The target is an HTH deoR-type domain-containing protein from Phocaeicola.

Target sequence: MNKKERAKEIPRVIVPQGAQKRIASHFGVSGETVRKALKYIINTELAVRIREEAIKNYAGAESIIKIRV

Starting minibinder: SPSSYFEVIKELFSPQIEETIEYRKKNNVSLSEAAKVVLEKGKNEPKDSSFGQLMRYFEADDDNEDEDKKRKKMFDDALDYLLIILNIILQ

A model of the two together, with the target as the first chain:
Amino acid sequence: MNKKERAKEIPRVIVPQGAQKRIASHFGVSGETVRKALKYIINTELAVRIREEAIKNYAGAESIIKIRV
Amino acid sequence: SPSSYFEVIKELFSPQIEETIEYRKKNNVSLSEAAKVVLEKGKNEPKDSSFGQLMRYFEADDDNEDEDKKRKKMFDDALDYLLIILNIILQ
Repeated sequence: MNKKERAKEIPRVIVPQGAQKRIASHFGVSGETVRKALKYIINTELAVRIREEAIKNYAGAESIIKIRV
Repeated sequence: SPSSYFEVIKELFSPQIEETIEYRKKNNVSLSEAAKVVLEKGKNEPKDSSFGQLMRYFEADDDNEDEDKKRKKMFDDALDYLLIILNIILQ
């Protein structure tokens, strides 16, 4: 009796308080653009760079959220 | 990879995707209007349901904003994602 995996995993990039605003200033974009990039809502080339910069220079970390279906 | 996350979220939104397409057809409204209606109805879903857990993914992270603003941002993010999926599917 084998059960199939029933959990789905979704990442986001979490940053310290205030970092989203500083990242937005760094890239010259709105805070909304940064927020959506960190949640993988937008996946343009710019969004990829935003996530990389957040991890590299703003103490960002990828966090995994498990959703049971 | 970021593209694999799209497929996961698309799967998790499947009931809402189907309901949005039906609502749009039945009521002859825009895709955007149908998606808004379907997401608003989802507010009645239990927090531990798949939909409730998925909405936590869209929660705002800004501790300095009041709860109403955070909830509006959460709704707007979920709606944007749902519309992205719908536009890809219906192309």

All structures here are computed, so read every effect on binding as a prediction rather than a measurement.

Is isoleucine in place of Gln53, in the binder's third helix, harmful or helpful? The starting design has no reliable placement on the target, so Gln53 has no known partners. Harmful, the prediction says. The variant cannot be placed either, leaving the loss unexplained. The starting design remains the parent, meaning the best design so far and the basis of the next trial.

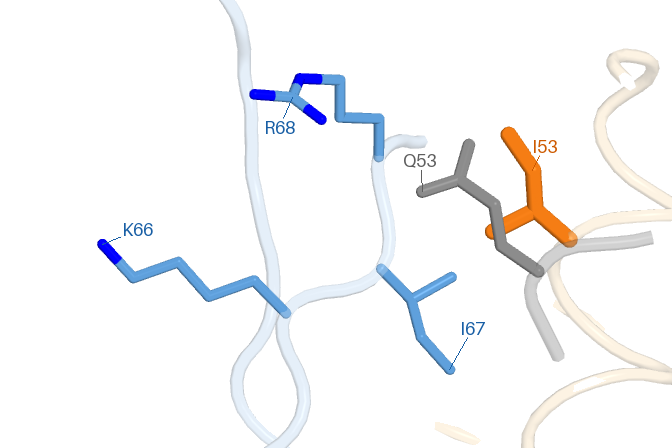
Isoleucine (orange) in place of binder Gln53 (gray), with target Lys66, Ile67 and Arg68 (blue). These views use one predicted model apiece and draw its polar contacts as dashes; the discussion ignores those that don't recur across predictions.

What is the expected outcome of lysine in place of Val8, a first-helix residue whose contacts are likewise unknown? Probably diminished binding. There is still no dependable pose to suggest why, and the swap is dropped.

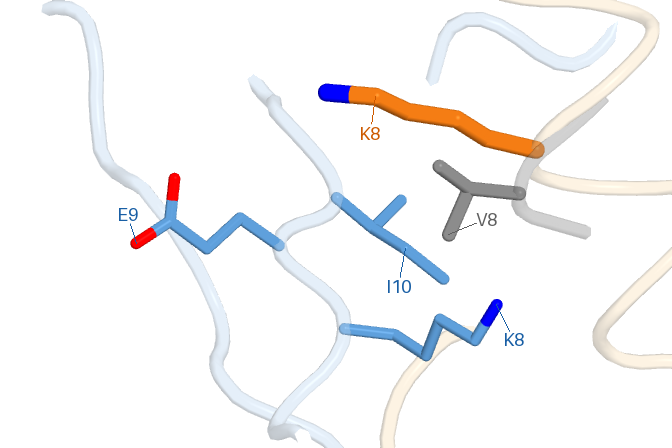
Lysine in place of binder Val8, with target Lys8, Glu9 and Ile10.

Should threonine in place of Ser50, a third-helix residue with no established partners, be considered a gain-of-binding variant? Yes, it gains predicted binding and becomes the parent. The binder now adopts a credible pose, with Thr50 hydrogen-bonding to the backbone of target Arg68. Threonine keeps serine's hydroxyl and adds a methyl group, which may help hold that hydroxyl in position.

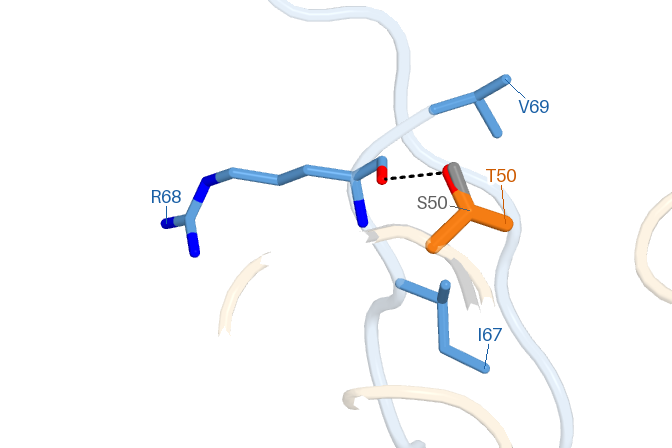
Threonine in place of binder Ser50, with target Ile67, Arg68 and Val69.

Is a variant with leucine in place of Ile9 worse at binding than the parent, or better? Ile9, in the first helix, rests against target Ile10. Worse, as modeled, so Ile9 stays. The pose becomes uncertain again. Since the two side chains match in size and differ in branching, shape seems to matter here.

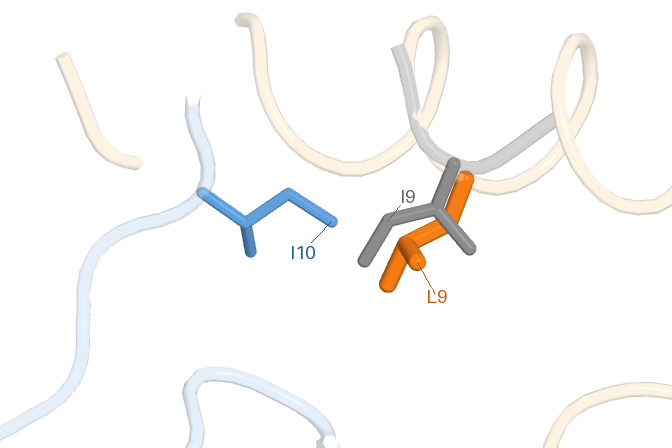
Leucine in place of binder Ile9, with target Ile10.

Is binding gained or reduced with tyrosine in place of Ile9, that same neighbor of target Ile10? Reduced, in the prediction. Tyr9 still meets Ile10 and adds a hydrogen bond to the backbone of target Lys39, which binder Tyr57 now also leans on. However, binder Glu59 loses its backbone hydrogen bond to target Arg12, and binder Asp77 stops packing against target Arg35. Making room for the ring may cost more than the new bond returns.

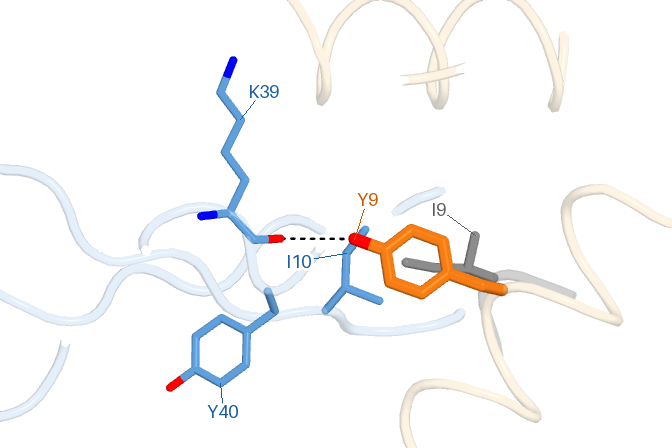
Tyrosine in place of binder Ile9, with target Ile10, Lys39 and Tyr40.

Would a variant with asparagine in place of Glu59 be expected to bind the target better or worse than the parent? This loop residue hydrogen-bonds through its backbone to target Arg12 and Lys39. Worse than the parent, by the prediction, and the variant has no trustworthy pose. Asparagine could make the same backbone bonds, so the problem may be a changed loop shape or the loss of negative charge near two basic residues.

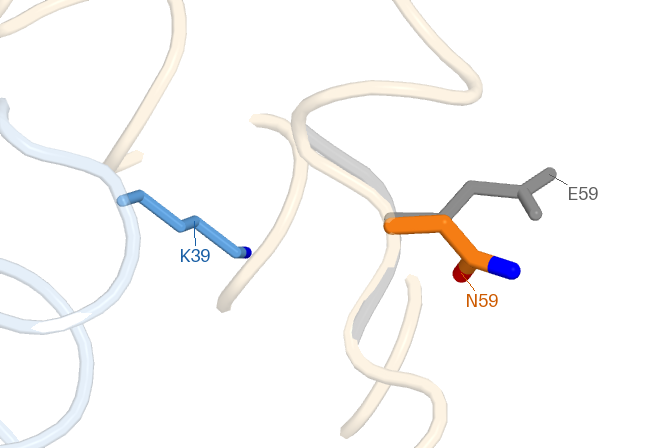
Asparagine in place of binder Glu59, with target Lys39.

Is it harmful or helpful to put valine in place of Pro2 and tryptophan in place of Thr50? Pro2, at the start of the first helix, lies against target Asn43, while Thr50 bonds to the backbone of target Arg68. Very harmful to predicted binding. No convincing pose survives. Tryptophan is bulky and lacks threonine's hydroxyl, which makes it a suspect, but this trial cannot separate the swaps.

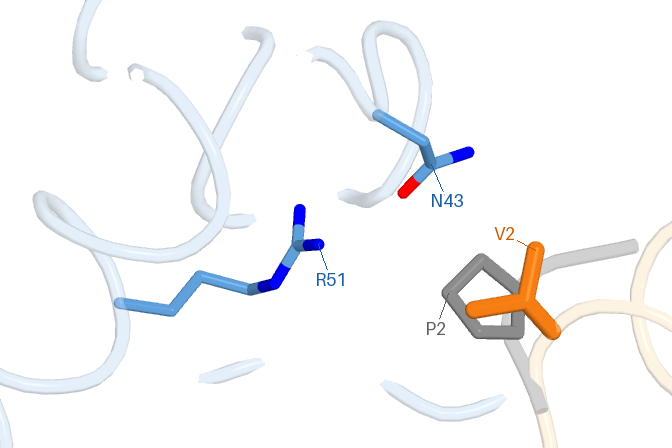
Valine in place of binder Pro2, with target Asn43 and Arg51.

What should we expect from isoleucine in place of Lys73? This fourth-helix lysine presses against target Arg35, bringing two positive charges together. Probably improved binding, by the computation, and the swap joins the parent. Ile73 keeps the Arg35 contact, though binder Asp77 no longer packs against target Lys36. The likely benefit is that a neutral side chain can touch the arginine without repelling it.

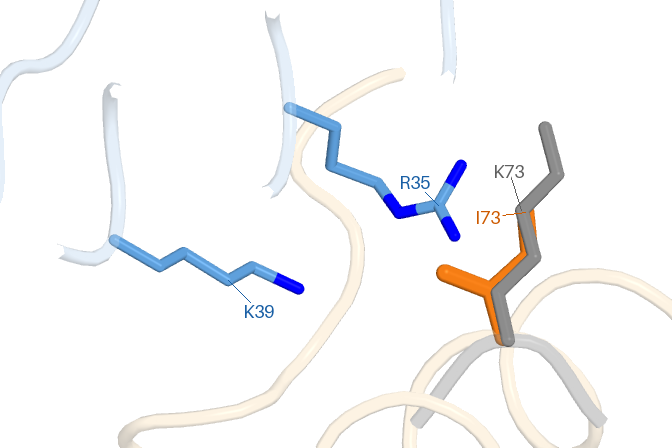
Isoleucine in place of binder Lys73, with target Arg35 and Lys39.

Does leucine in place of Pro2, the residue lying against target Asn43, count as a gain of binding? No, it is predicted to lose binding. Leu2 only grazes target Tyr40, and binder Asn64 loses its hydrogen bond to target Gln17. In this parent, leucine seems to give up proline's contact without finding a good substitute.

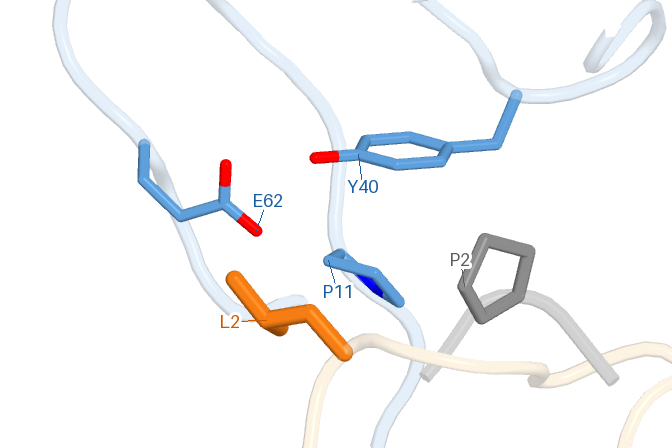
Leucine in place of binder Pro2, with the old binder laid onto the new pose and target Pro11, Tyr40 and Glu62 drawn.

Is a variant with isoleucine in place of Tyr57 worse than the parent, or better? From the third helix, Tyr57 touches target Ile10, Pro11, Arg12 and Ile65. It also hydrogen-bonds to the backbones of target Pro11 and Lys39, and through its own backbone to Arg12. Far worse, the prediction says. Ile57 reaches only target Ile10 and Ile67, and binder Thr50, Glu59 and Asn64 lose hydrogen bonds too. Tyrosine's broad ring and hydroxyl appear to anchor the wider interface.

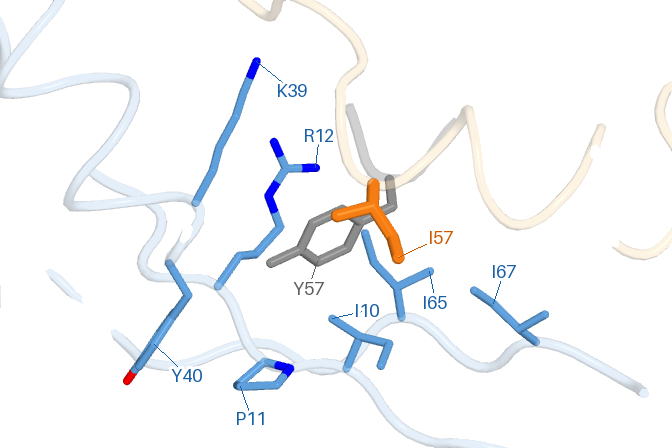
Isoleucine in place of binder Tyr57, with target residues including Ile10, Pro11, Arg12, Lys39, Ile65 and Ile67.

Is binding gained or reduced with glutamine in place of Tyr5, which sits in the first helix against target Pro11 and Tyr40? Neither; predicted binding is about unchanged, and the parent stays. Gln5 keeps both contacts and adds target Ile10. Binder Pro2 picks up target Tyr40 and binder Leu12 picks up Ile10, while binder Tyr57 stops packing against Pro11. An aromatic ring seems optional at position 5.

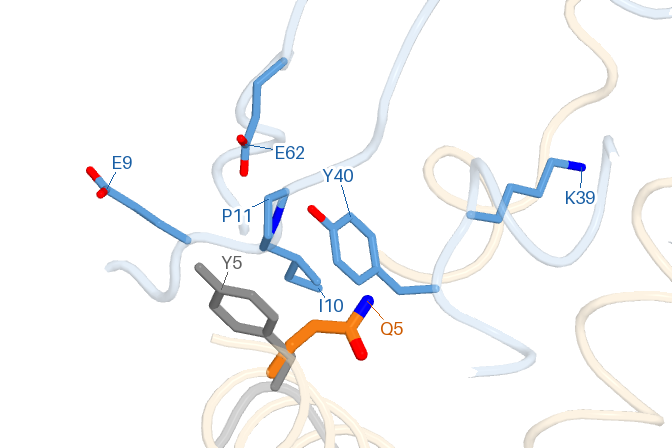
Glutamine in place of binder Tyr5, with target residues including Ile10, Pro11 and Tyr40.

Is the design predicted to bind better or worse with aspartate in place of Asn64 and glutamine in place of Tyr81? Asn64, in a loop, touches and hydrogen-bonds to target Gln17, and Tyr81, in the fourth helix, meets target Ile41. Better than the parent, as modeled, so both swaps carry forward. Gln81 retains the Ile41 contact, while Asp64 has no lasting partner. Binder Tyr5 and Leu12 take over from Ile9 against target Ile10, binder Tyr57 trades packing against target Pro11 for Lys39, and binder Glu59 loses its backbone bond to target Arg12. These mixed changes neither explain the gain nor single out one swap.

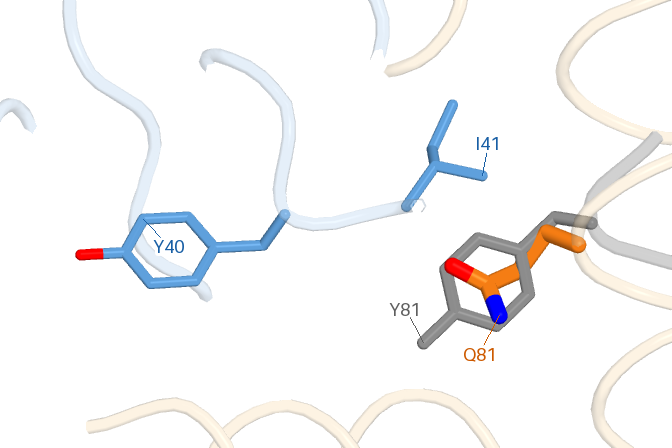
Glutamine in place of binder Tyr81, with target Tyr40 and Ile41.

Are threonine in place of Val8 and arginine in place of Ser32 harmful or helpful together? Val8 just brushes target Lys8, Glu9 and Ile10, and Ser32, in the second helix, makes no consistent contact. Helpful to predicted binding, and the pair is kept. Thr8 settles against target Lys8 and Ile10, while Arg32 finds no regular partner. Binder Asp64 gains a hydrogen bond to target Gln17, although binder Asp80 now sits near the like-charged target Glu32. Closer packing at position 8 may contribute, but neither swap is tested alone.

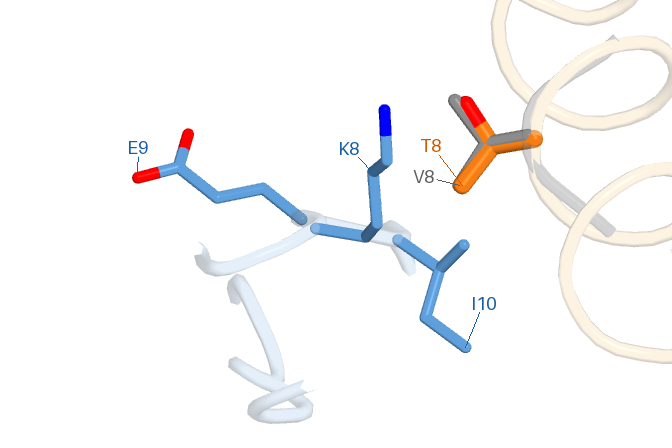
Threonine in place of binder Val8, with target Lys8, Glu9 and Ile10.

What is the expected outcome of tyrosine in place of Ile9 together with serine in place of Asp76? In this parent, Ile9 only skims target Ile10, and Asp76, in the fourth helix, has no stable target contact. Probably much diminished binding, and both swaps are dropped. Tyr9 lies against Ile10, Ser76 grazes target Lys36, and binder Glu11 packs against target Lys8. Meanwhile, binder Pro2 loses target Asn43 and binder Tyr5 loses Ile10, suggesting that the first helix has shifted.

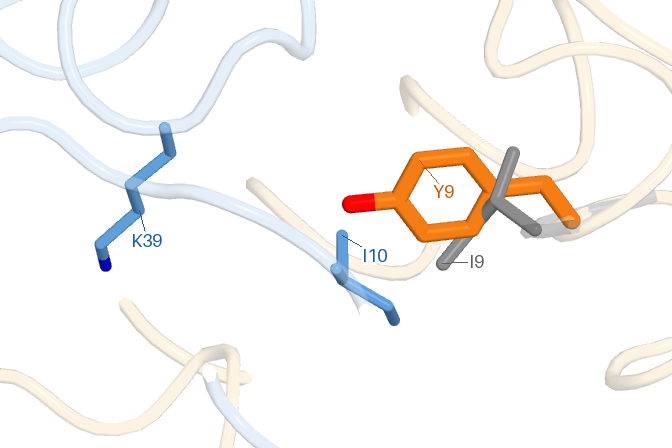
Tyrosine in place of binder Ile9, with target Ile10 and Lys39.

Should leucine in place of both Pro2 and Tyr5 be considered a gain-of-binding variant? Pro2 contacts target Asn43, and Tyr5 covers target Ile10, Pro11 and Tyr40. No, the predicted effect is about neutral, and the parent stands. The leucines preserve those contacts, and Leu2 adds Tyr40. Binder Ile9 replaces Thr8 against Ile10, and binder Asp77 regains target Lys36. Leu2 reaches Asn43 this time, which may be why it is tolerated, though both the parent and position 5 differ from its earlier trial.

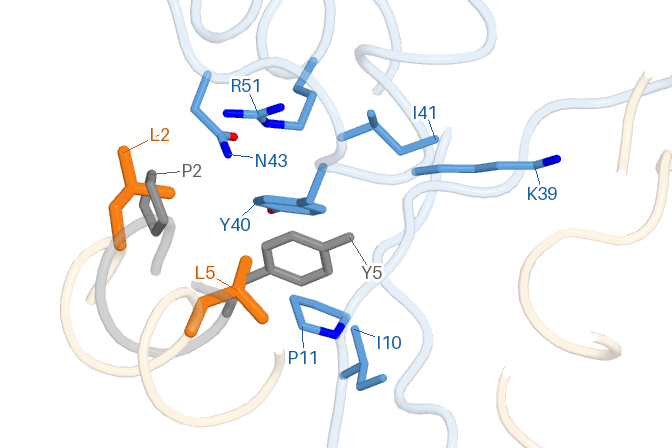
Leucines in place of binder Pro2 and Tyr5, with target residues including Ile10, Pro11, Tyr40 and Asn43.

Is tyrosine in place of Ile9, on its own, worse or better than the current parent, where Ile9 lightly touches target Ile10? Far worse for predicted binding. Tyr9 again meets Ile10, and binder Tyr5 again loses it. Binder Glu11 gains a salt bridge to target Arg6 and packing against target Lys8, without making up the difference. The tyrosine thus causes a large loss even without Ser76, plausibly by crowding its neighbors.

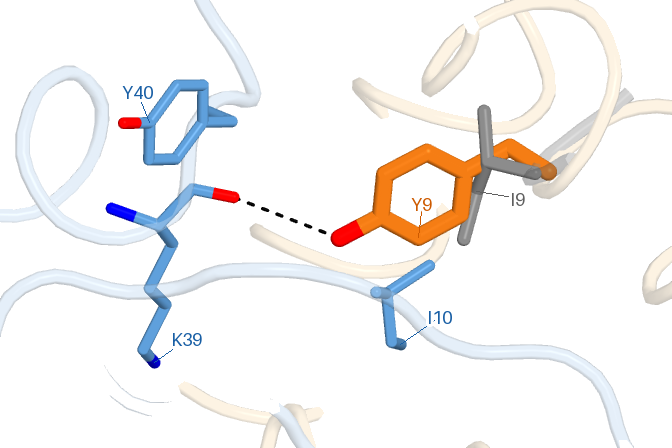
Tyrosine in place of binder Ile9, with target Ile10, Lys39 and Tyr40.

The best design carries Thr8, Arg32, Thr50, Asp64, Ile73 and Gln81. It has a confidently modeled interface and is predicted to bind far better than the start.

Final sequence: SPSSYFETIKELFSPQIEETIEYRKKNNVSLREAAKVVLEKGKNEPKDSTFGQLMRYFEADDDDEDEDKKRKIMFDDALDQLLIILNIILQ

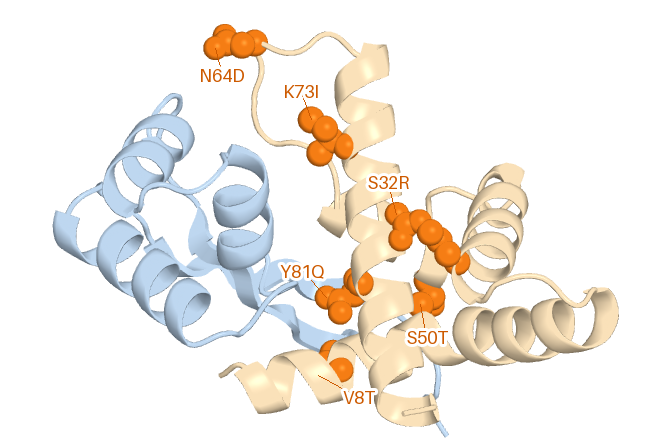
The final complex, with the target in pale blue, the binder in pale orange and the side chains that differ from the start as orange spheres.

What does this target want from a binder? The predictions favor tyrosine at position 57, where it combines packing with hydrogen bonds to the target's backbone. Along the target's strands, they favor small, polar Thr50, which joins Gln53 in bonding to the backbone of target Arg68. Binder Thr8, Leu12 and Leu54 between them cover the hydrophobic target residues Ile10 and Ile67, while binder Phe58, Gln81 and Ile84 gather around target Ile41. Position 5 is forgiving, and proline is the safer choice at position 2.

The site is rich in positive charge, and the predictions favor neutral isoleucine over lysine at position 73, along with keeping Glu59. The final model also has salt bridges from binder Glu11 to target Lys8, Asp61 to target Arg12, Asp77 to target Arg35 and Lys39, and Asp80 to target Lys36, though no swap tests them directly. The things to avoid are a positive charge facing target Arg35, a smaller aliphatic residue at position 57, leucine or especially tyrosine in place of Ile9, and possibly bulk at position 50.